# Tuning an antibody against an archaeal Rpb5 protein

The target is an RNA polymerase subunit H/Rpb5 C-terminal domain-containing protein from unclassified Candidatus Micrarchaeota, possibly just one domain of it. The binder is an antibody Fv.

Target sequence: MSEKNSEPTVHILVPKMEVASATDVEALCSKHGISIENLPRIRVTDHALIPIGPKVGDIIKVFRQSPTTGDESLYYRLVVE

Starting binder: VH: QVQLVQSGAEVKKPGSSVKVSCKASGGSISDGYISWVRQAPGQGLEWMGWIIPSSGTTNYAQKFQGRVIITADESSNTAYMELNSLKSEDTAVYYCAKRPIRFNPRLAYIRISARIIWGQGTMVTVSS VL: DIVLTQTPLSLPVSLGDQASISCRSSQSLLSPFGSYRLHWYLQKPGQSPKLLIYKASNRASGVPDRFSGSGSGTDFTLKISRVEAEDLGVYFCSQIDSDFRWTFGAGTKLELK

Folding the sequences together gives this model.
Amino acid sequence: MSEKNSEPTVHILVPKMEVASATDVEALCSKHGISIENLPRIRVTDHALIPIGPKVGDIIKVFRQSPTTGDESLYYRLVVE
Amino acid sequence: QVQLVQSGAEVKKPGSSVKVSCKASGGSISDGYISWVRQAPGQGLEWMGWIIPSSGTTNYAQKFQGRVIITADESSNTAYMELNSLKSEDTAVYYCAKRPIRFNPRLAYIRISARIIWGQGTMVTVSS
Amino acid sequence: DIVLTQTPLSLPVSLGDQASISCRSSQSLLSPFGSYRLHWYLQKPGQSPKLLIYKASNRASGVPDRFSGSGSGTDFTLKISRVEAEDLGVYFCSQIDSDFRWTFGAGTKLELK
């Protein structure tokens, strides 16, 4: 499926994502004791990143929620090649 | 599960201060944030502020800025709310409420619970 | 801070009636997680508030299906299809924003005529 010619009509399968700010990254590292190099990765070519247009080295915030409990989960991913 | 037990009722004079405690049992006070909410007799709920016990970070409602101090002691598993310069309109039931937040460093996510756990409330009466 | 305006403030009913309570917010309650951060509580005398509906339309565990929530954006409604005696008390809408600042509606007292 070509990204330029057909956006998926099923947006409910793609969680909201945005590029983390410098403040978001600082809080992640200092308050939660995580190293950026240890973050799970996402490729810059991943189809979910098309609306965002990030560059390699960016950190992506991924917003999910549980349909059964309503708990909200905020995931972090490092953009790589 | 986690329960919040608050200190007992207090009677205070105008101009004094009160410090209400909120002790967690069955879980840690440090895996989320603690809010304080009050309710004057026959009236609605009013948020006062919160604390993240693990960092000591606080956020106060503008109405209480300068009069309220929220603290936490991780070693005793207890949060505190101190309200200074008491007036008769500060007569209310004071609640602590906890919202669990868990961080998973292996999977790099923060989980924010939809559930809020309430203490039983502490009546504070301000009268001459 | 987000203001929640609740109507009516008092709602007299007979048992078995349908009840409807409105909550309007000063700004959209849509979160980045894709849900509305509008919650409904019931408070009975001498008790702390108990969650009924979270994220506008989801019943909390153990809440009977006669309670339903709906709405989007800034306008939200709680409905009780058949009021029972145990439903009497004060209903609050509430929201917690992305900075965890918490605001409440003024409350609606559901009481017998």

The site spans strand residues Phe63 to Gln65 and Gly70 to Arg77, helical residues Ser30 to His32, and loop residues including Ile34 and Pro40. Target residues carry no prefix, while H: and L: mark the binder's heavy and light chains, each numbered sequentially.

All structures and binding changes here are computed, not measured in the lab. Each design modifies the current lead, initially the starting binder, and replaces it only if predicted to bind better.

## Design 1

Problem: What is the binding verdict on H:Ile110Pro?

Solution: Unfavorable: predicted binding is far weaker, with no reliable pose. In CDR-H3, H:Ile110 packs against His32 and Tyr76 and shares a backbone hydrogen bond with Leu74. Proline lacks an amide hydrogen and restricts the backbone, so it probably disrupts this pairing with the target strand.

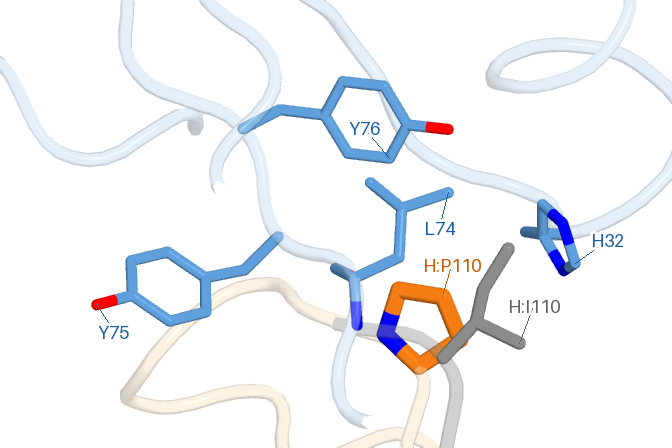
H:Ile110Pro near His32, Leu74 and Tyr76, with the old side chain gray, the new one orange and target residues blue. Only one of the repeated predictions is pictured each time, with dashes for its possible hydrogen bonds; the discussion ignores those that don't recur across predictions.

## Design 2

Problem: Is H:Pro105Met with L:Pro32Tyr bad news for binding?

Solution: Yes, predicted binding suffers greatly, and the antibody cannot be placed confidently. H:Pro105 in CDR-H3 only grazes Ile34, while L:Pro32 in CDR-L1 rests on Phe63. Losing a proline may loosen either loop, or tyrosine may crowd Phe63; the pair cannot separate these possibilities.

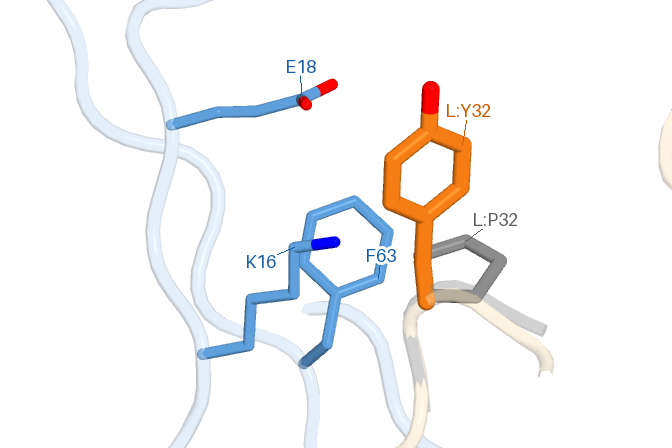
L:Pro32Tyr near Lys16, Glu18 and Phe63.

## Design 3

Problem: How does binding shift, if at all, with H:Tyr109Asp and L:Ser31Phe?

Solution: It shifts sharply downward in the prediction, leaving no dependable pose. H:Tyr109 lies against Tyr75, and short, charged aspartate would cover that ring poorly. L:Ser31 only brushes Glu72, where phenylalanine might be too bulky. Either could be responsible.

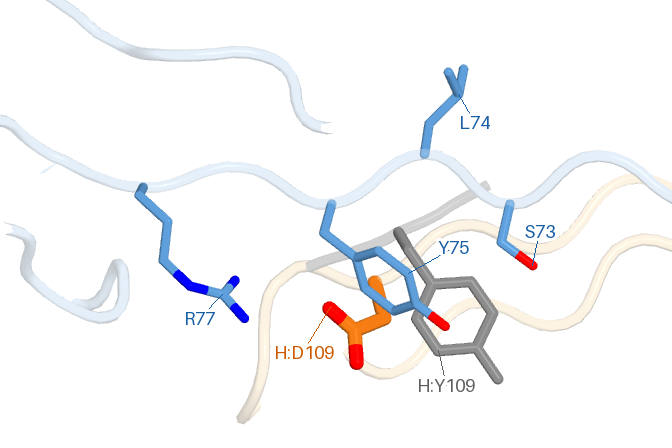
H:Tyr109Asp near Ser73, Tyr75 and Arg77.

## Design 4

Problem: Does H:Arg111Met leave binding unchanged?

Solution: Yes, predicted binding is essentially unchanged, so the lead stays. Arginine and methionine both pack against Asp71, suggesting that a long side chain suffices here without a positive charge.

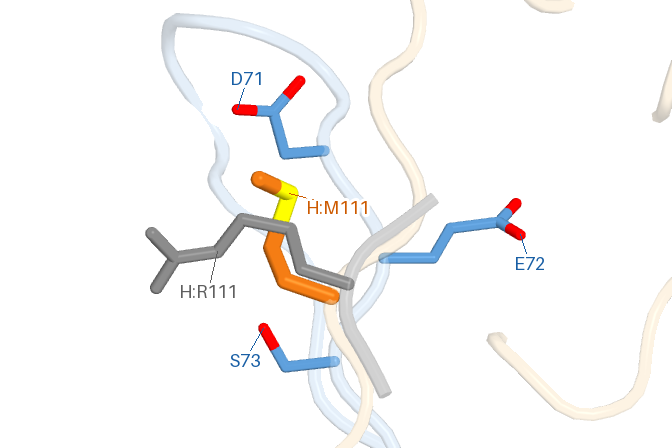
H:Arg111Met near Asp71, Glu72 and Ser73.

## Design 5

Problem: Would L:Pro32Ser be preferred over the current lead?

Solution: No, neither is predicted to bind better. Serine keeps the contact with Phe63, although H:Arg111 no longer packs on Asp71. The proline ring therefore seems dispensable when its replacement is small.

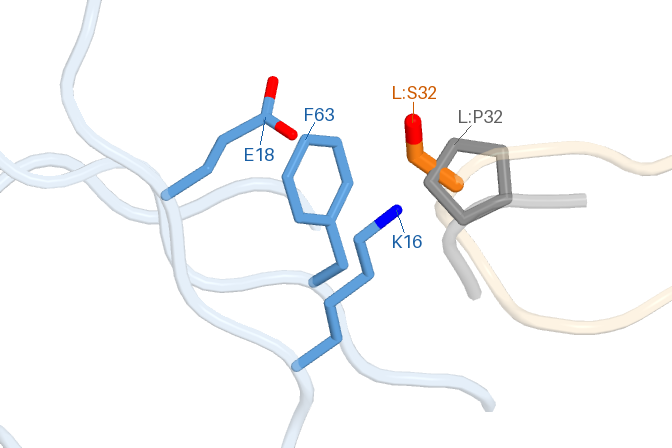
L:Pro32Ser near Lys16, Glu18 and Phe63.

## Design 6

Problem: What is the verdict on H:Leu107Gln with L:Phe33Asn?

Solution: Unfavorable: binding is predicted to be much weaker, and no convincing pose emerges. H:Leu107 merely skims Pro40, Tyr75 and Arg77. L:Phe33, by contrast, packs against Phe63, Arg64, Glu72 and Ser73, and its backbone hydrogen-bonds to Gln65. Small, polar asparagine would struggle to cover that surface, making it the likelier cause, though it is not tested alone.

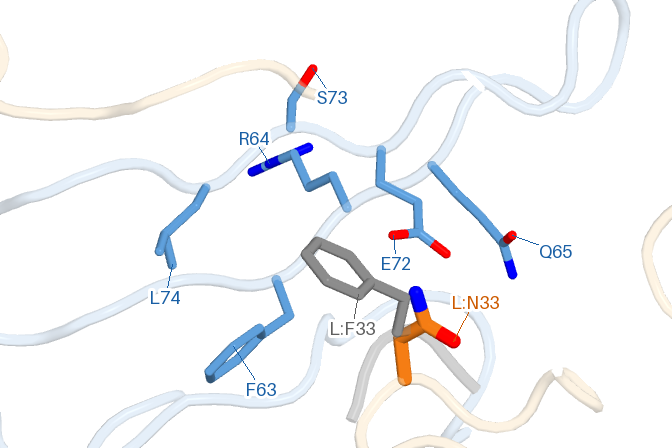
L:Phe33Asn laid onto the earlier design's pose, near Phe63, Arg64, Glu72 and Ser73.

## Design 7

Problem: Is H:Ser113His with L:Lys55Ser bad news for binding?

Solution: No, the prediction is neutral, and neither mutation is kept. In CDR-L2, serine retains the lysine's hydrogen bond to Gln65 but loses its bond to the Gly70 backbone and its packing and salt bridge with Glu72. L:Phe33 also loses its bond to Gln65.

Two gains may compensate: L:Arg37 forms a salt bridge with Glu72, and H:His113 packs on Asp71, which the serine there hardly reached.

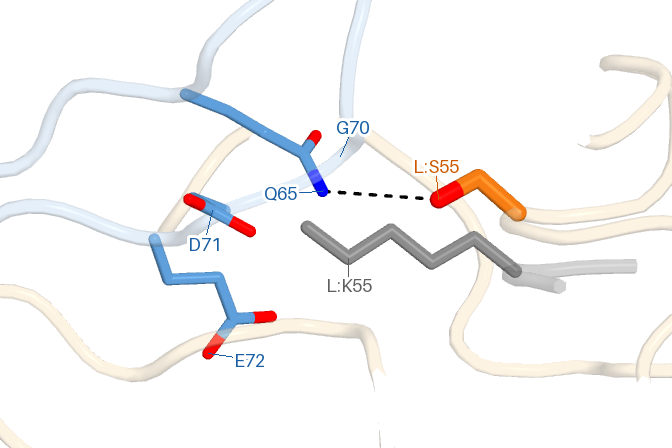
L:Lys55Ser near Gln65, Gly70 and Glu72.

## Design 8

Problem: Which way does binding move with H:Ala114Tyr and L:Phe33Thr?

Solution: Predicted binding moves far downward, with no trustworthy pose. H:Ala114 sits against Gly70 and hydrogen-bonds through its backbone to Asp71, where tyrosine may not fit. Threonine, like asparagine before it, offers much less surface than L:Phe33. Both mutations are plausible causes.

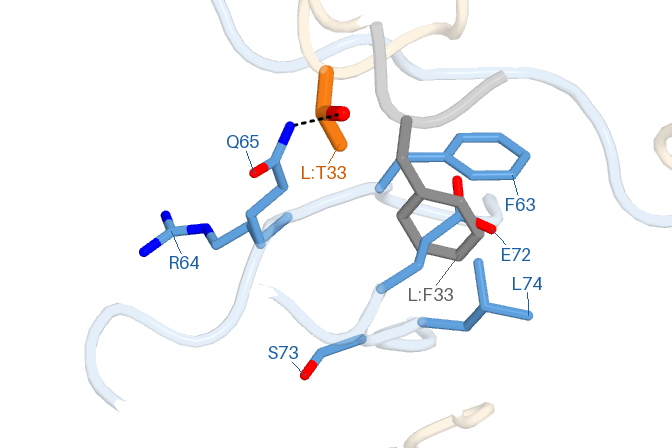
L:Phe33Thr near Phe63, Arg64, Glu72 and Ser73.

## Design 9

Problem: Do H:Ala108Thr and H:Tyr109Phe leave binding unchanged?

Solution: Yes, modelled binding is about the same, and the lead stays. Threonine preserves the backbone hydrogen bond with Tyr76 and adds packing against Leu39 and Pro40, without a net gain for the pair. Phenylalanine still lies against Tyr75, so the hydroxyl of H:Tyr109 appears unnecessary.

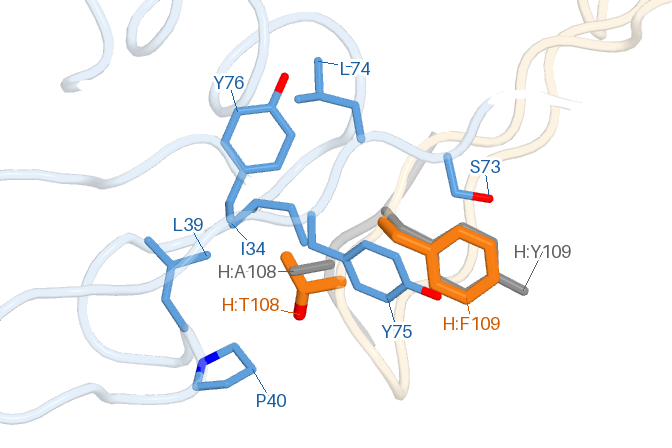
H:Ala108Thr and H:Tyr109Phe near Leu39, Pro40, Tyr75 and Tyr76.

## Design 10

Problem: Would H:Ile112Tyr be preferred over the current lead?

Solution: Yes, it is predicted to bind better and becomes the current lead. Both residues make the same backbone hydrogen bond with Glu72, while L:Ser35 switches its hydrogen bond from Gln65 to Glu72. The gain belongs to this single mutation, but these contacts do not clearly explain it.

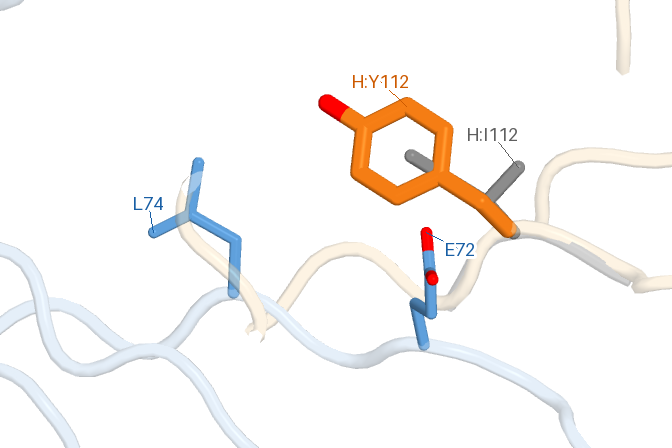
H:Ile112Tyr near Glu72 and Leu74.

## Design 11

Problem: What is the verdict on H:Pro100Glu with H:Ile110Pro?

Solution: Unfavorable: predicted binding is far weaker, and the pose is unreliable. H:Pro100 has no lasting target contact, whereas H:Ile110 still engages His32, Leu74 and Tyr76. Proline at H:110 was enough to cause such a drop in Design 1, so this result says little about the glutamate.

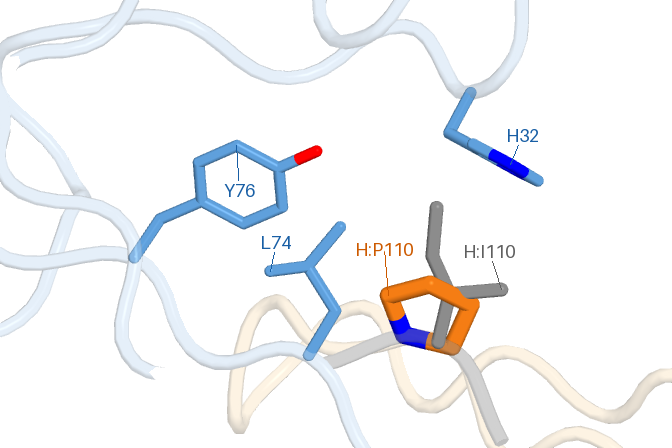
H:Ile110Pro near His32, Leu74 and Tyr76.

## Design 12

Problem: Is H:Phe103Val with H:Leu107Phe bad news for binding?

Solution: No, it is good news: predicted binding rises, and both mutations join the lead. Valine maintains the packing on His32 and Ile34, so this patch apparently needs no aromatic ring. H:107 stays peripheral, grazing Pro40 and Arg77 instead of Pro40 and Tyr75. Such similar contacts leave the gain unexplained and credit neither mutation individually.

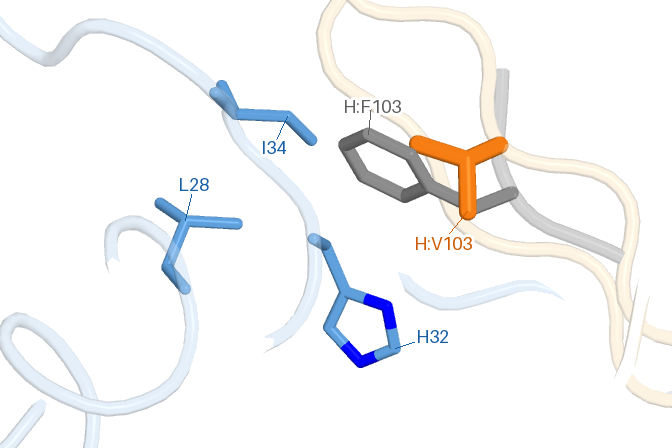
H:Phe103Val near Leu28, His32 and Ile34.

## Design 13

Problem: How does binding shift with H:Ser55Thr and H:Tyr109Arg?

Solution: It shifts upward in the prediction, and this design becomes the current lead. In CDR-H2, H:Ser55 only brushes Ser30 and Lys31, but threonine hydrogen-bonds to the Ser30 backbone, as H:Thr57 now does too. H:Arg109 keeps the Tyr75 contact and adds Ser73, plausibly because its long chain and flat tip can stand in for a ring.

H:Ile101 also gains packing on His32, and H:Ala108 on Tyr76. The improvement could come from either mutation or both.

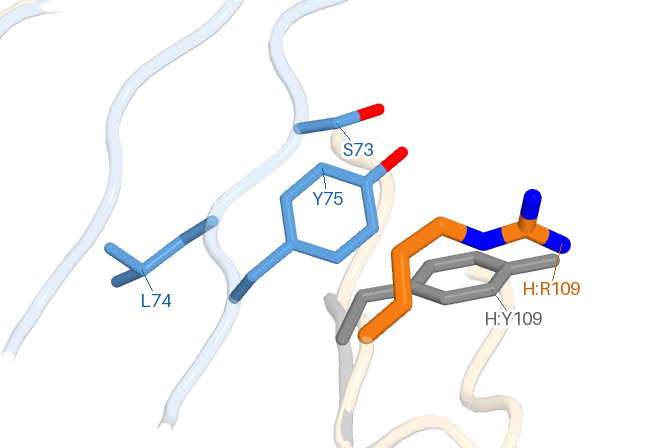
H:Tyr109Arg near Ser73, Leu74 and Tyr75.

## Design 14

Problem: Do H:Val103Ile and L:Phe33Leu leave binding unchanged?

Solution: No, predicted binding goes down, so the lead stays. Isoleucine packs on His32 and Ile34 just as valine does. Leucine touches Phe63, Arg64 and Gln65 but gives up Glu72, Ser73 and the backbone bond to Gln65.

Elsewhere, H:Ile110 loses Tyr76, and L:Ser98 and L:Phe100 lose Lys31. New contacts from H:Thr55 to the Lys31 backbone, and from L:Ser35 and L:Lys55 to Gln65, apparently do not compensate. The missing ring is the likelier cause, though it is not isolated.

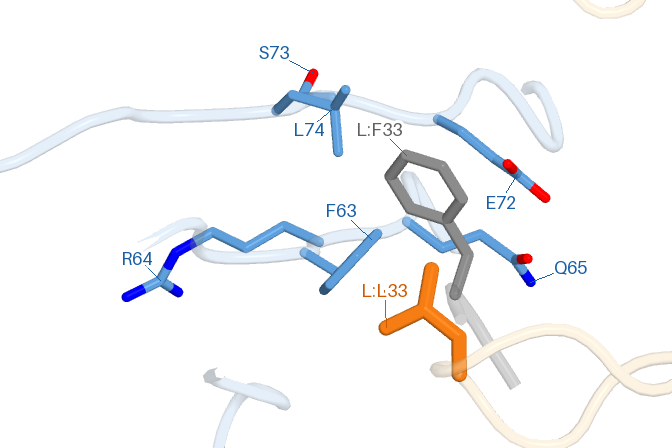
L:Phe33Leu near Phe63, Arg64, Gln65, Glu72 and Ser73.

## Design 15

Problem: Would L:Tyr36Phe with L:Tyr54Thr be preferred over the current lead?

Solution: No, the two are predicted to bind about equally, and the lead stays. Neither residue at L:36 makes a persistent target contact. Framework residue L:Tyr54 lightly touches Thr68, Thr69 and Gly70, and threonine loses this contact. L:Ser35 regains its bond to Gln65 while L:Phe100 leaves Lys31. Both tyrosines seem peripheral.

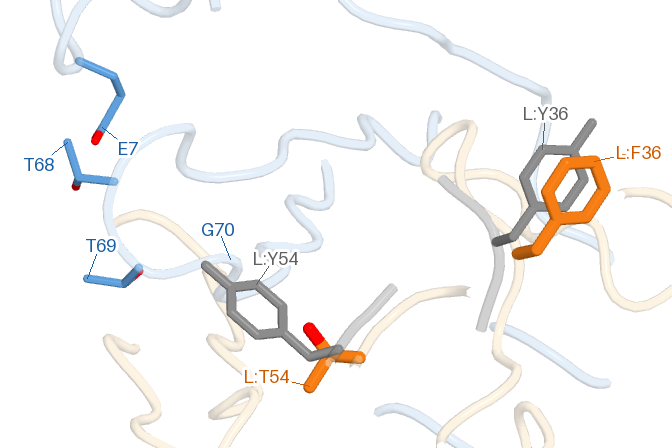
L:Tyr54Thr and L:Tyr36Phe near Thr68, Thr69 and Gly70.

## What this target wants

The best is Design 13, carrying H:Ser55Thr, H:Phe103Val, H:Leu107Phe, H:Tyr109Arg and H:Ile112Tyr. It is predicted to bind far better than the start, with a confidently modelled interface.

Final binder: VH: QVQLVQSGAEVKKPGSSVKVSCKASGGSISDGYISWVRQAPGQGLEWMGWIIPSTGTTNYAQKFQGRVIITADESSNTAYMELNSLKSEDTAVYYCAKRPIRVNPRFARIRYSARIIWGQGTMVTVSS VL: DIVLTQTPLSLPVSLGDQASISCRSSQSLLSPFGSYRLHWYLQKPGQSPKLLIYKASNRASGVPDRFSGSGSGTDFTLKISRVEAEDLGVYFCSQIDSDFRWTFGAGTKLELK

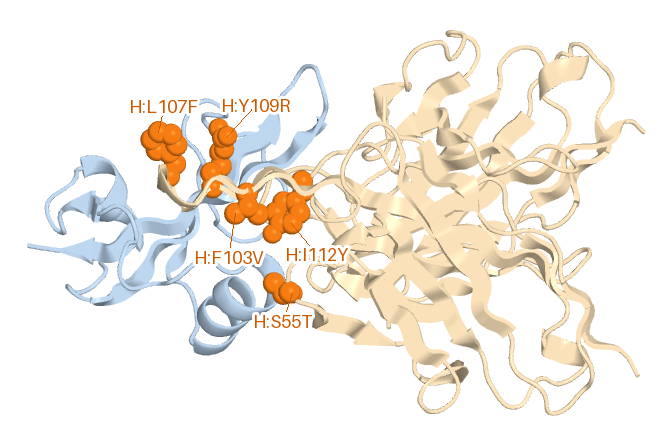
The whole final complex, with the target pale blue, the binder pale orange and side chains that differ from the start as orange spheres.

The predictions favor a CDR-H3 that pairs with the target strand, backbone to backbone, through H:108 with Tyr76, H:110 with Leu74 and H:112 with Glu72. They favor a long or aromatic side chain at H:109 over Tyr75, and hydrophobic residues at H:103 and H:110 against His32 and Ile34. Tyrosine suits H:112, where in the final model it also packs against and hydrogen-bonds to His32.

Around this core, the favored design places phenylalanine at L:33 across Phe63, Arg64, Glu72 and Ser73, and a positive charge near Glu72. Threonines at H:55 and H:57 bond to the Ser30 backbone, and CDR-L3 holds Lys31, including through a salt bridge from L:Asp99.

The clearest thing to avoid is proline at H:110. Every design replacing L:Phe33 also fares worse in the predictions, though always alongside another mutation. Aspartate at H:109 and bulky rings at H:114, L:31 or L:32 are suspect, but only on the evidence of paired changes.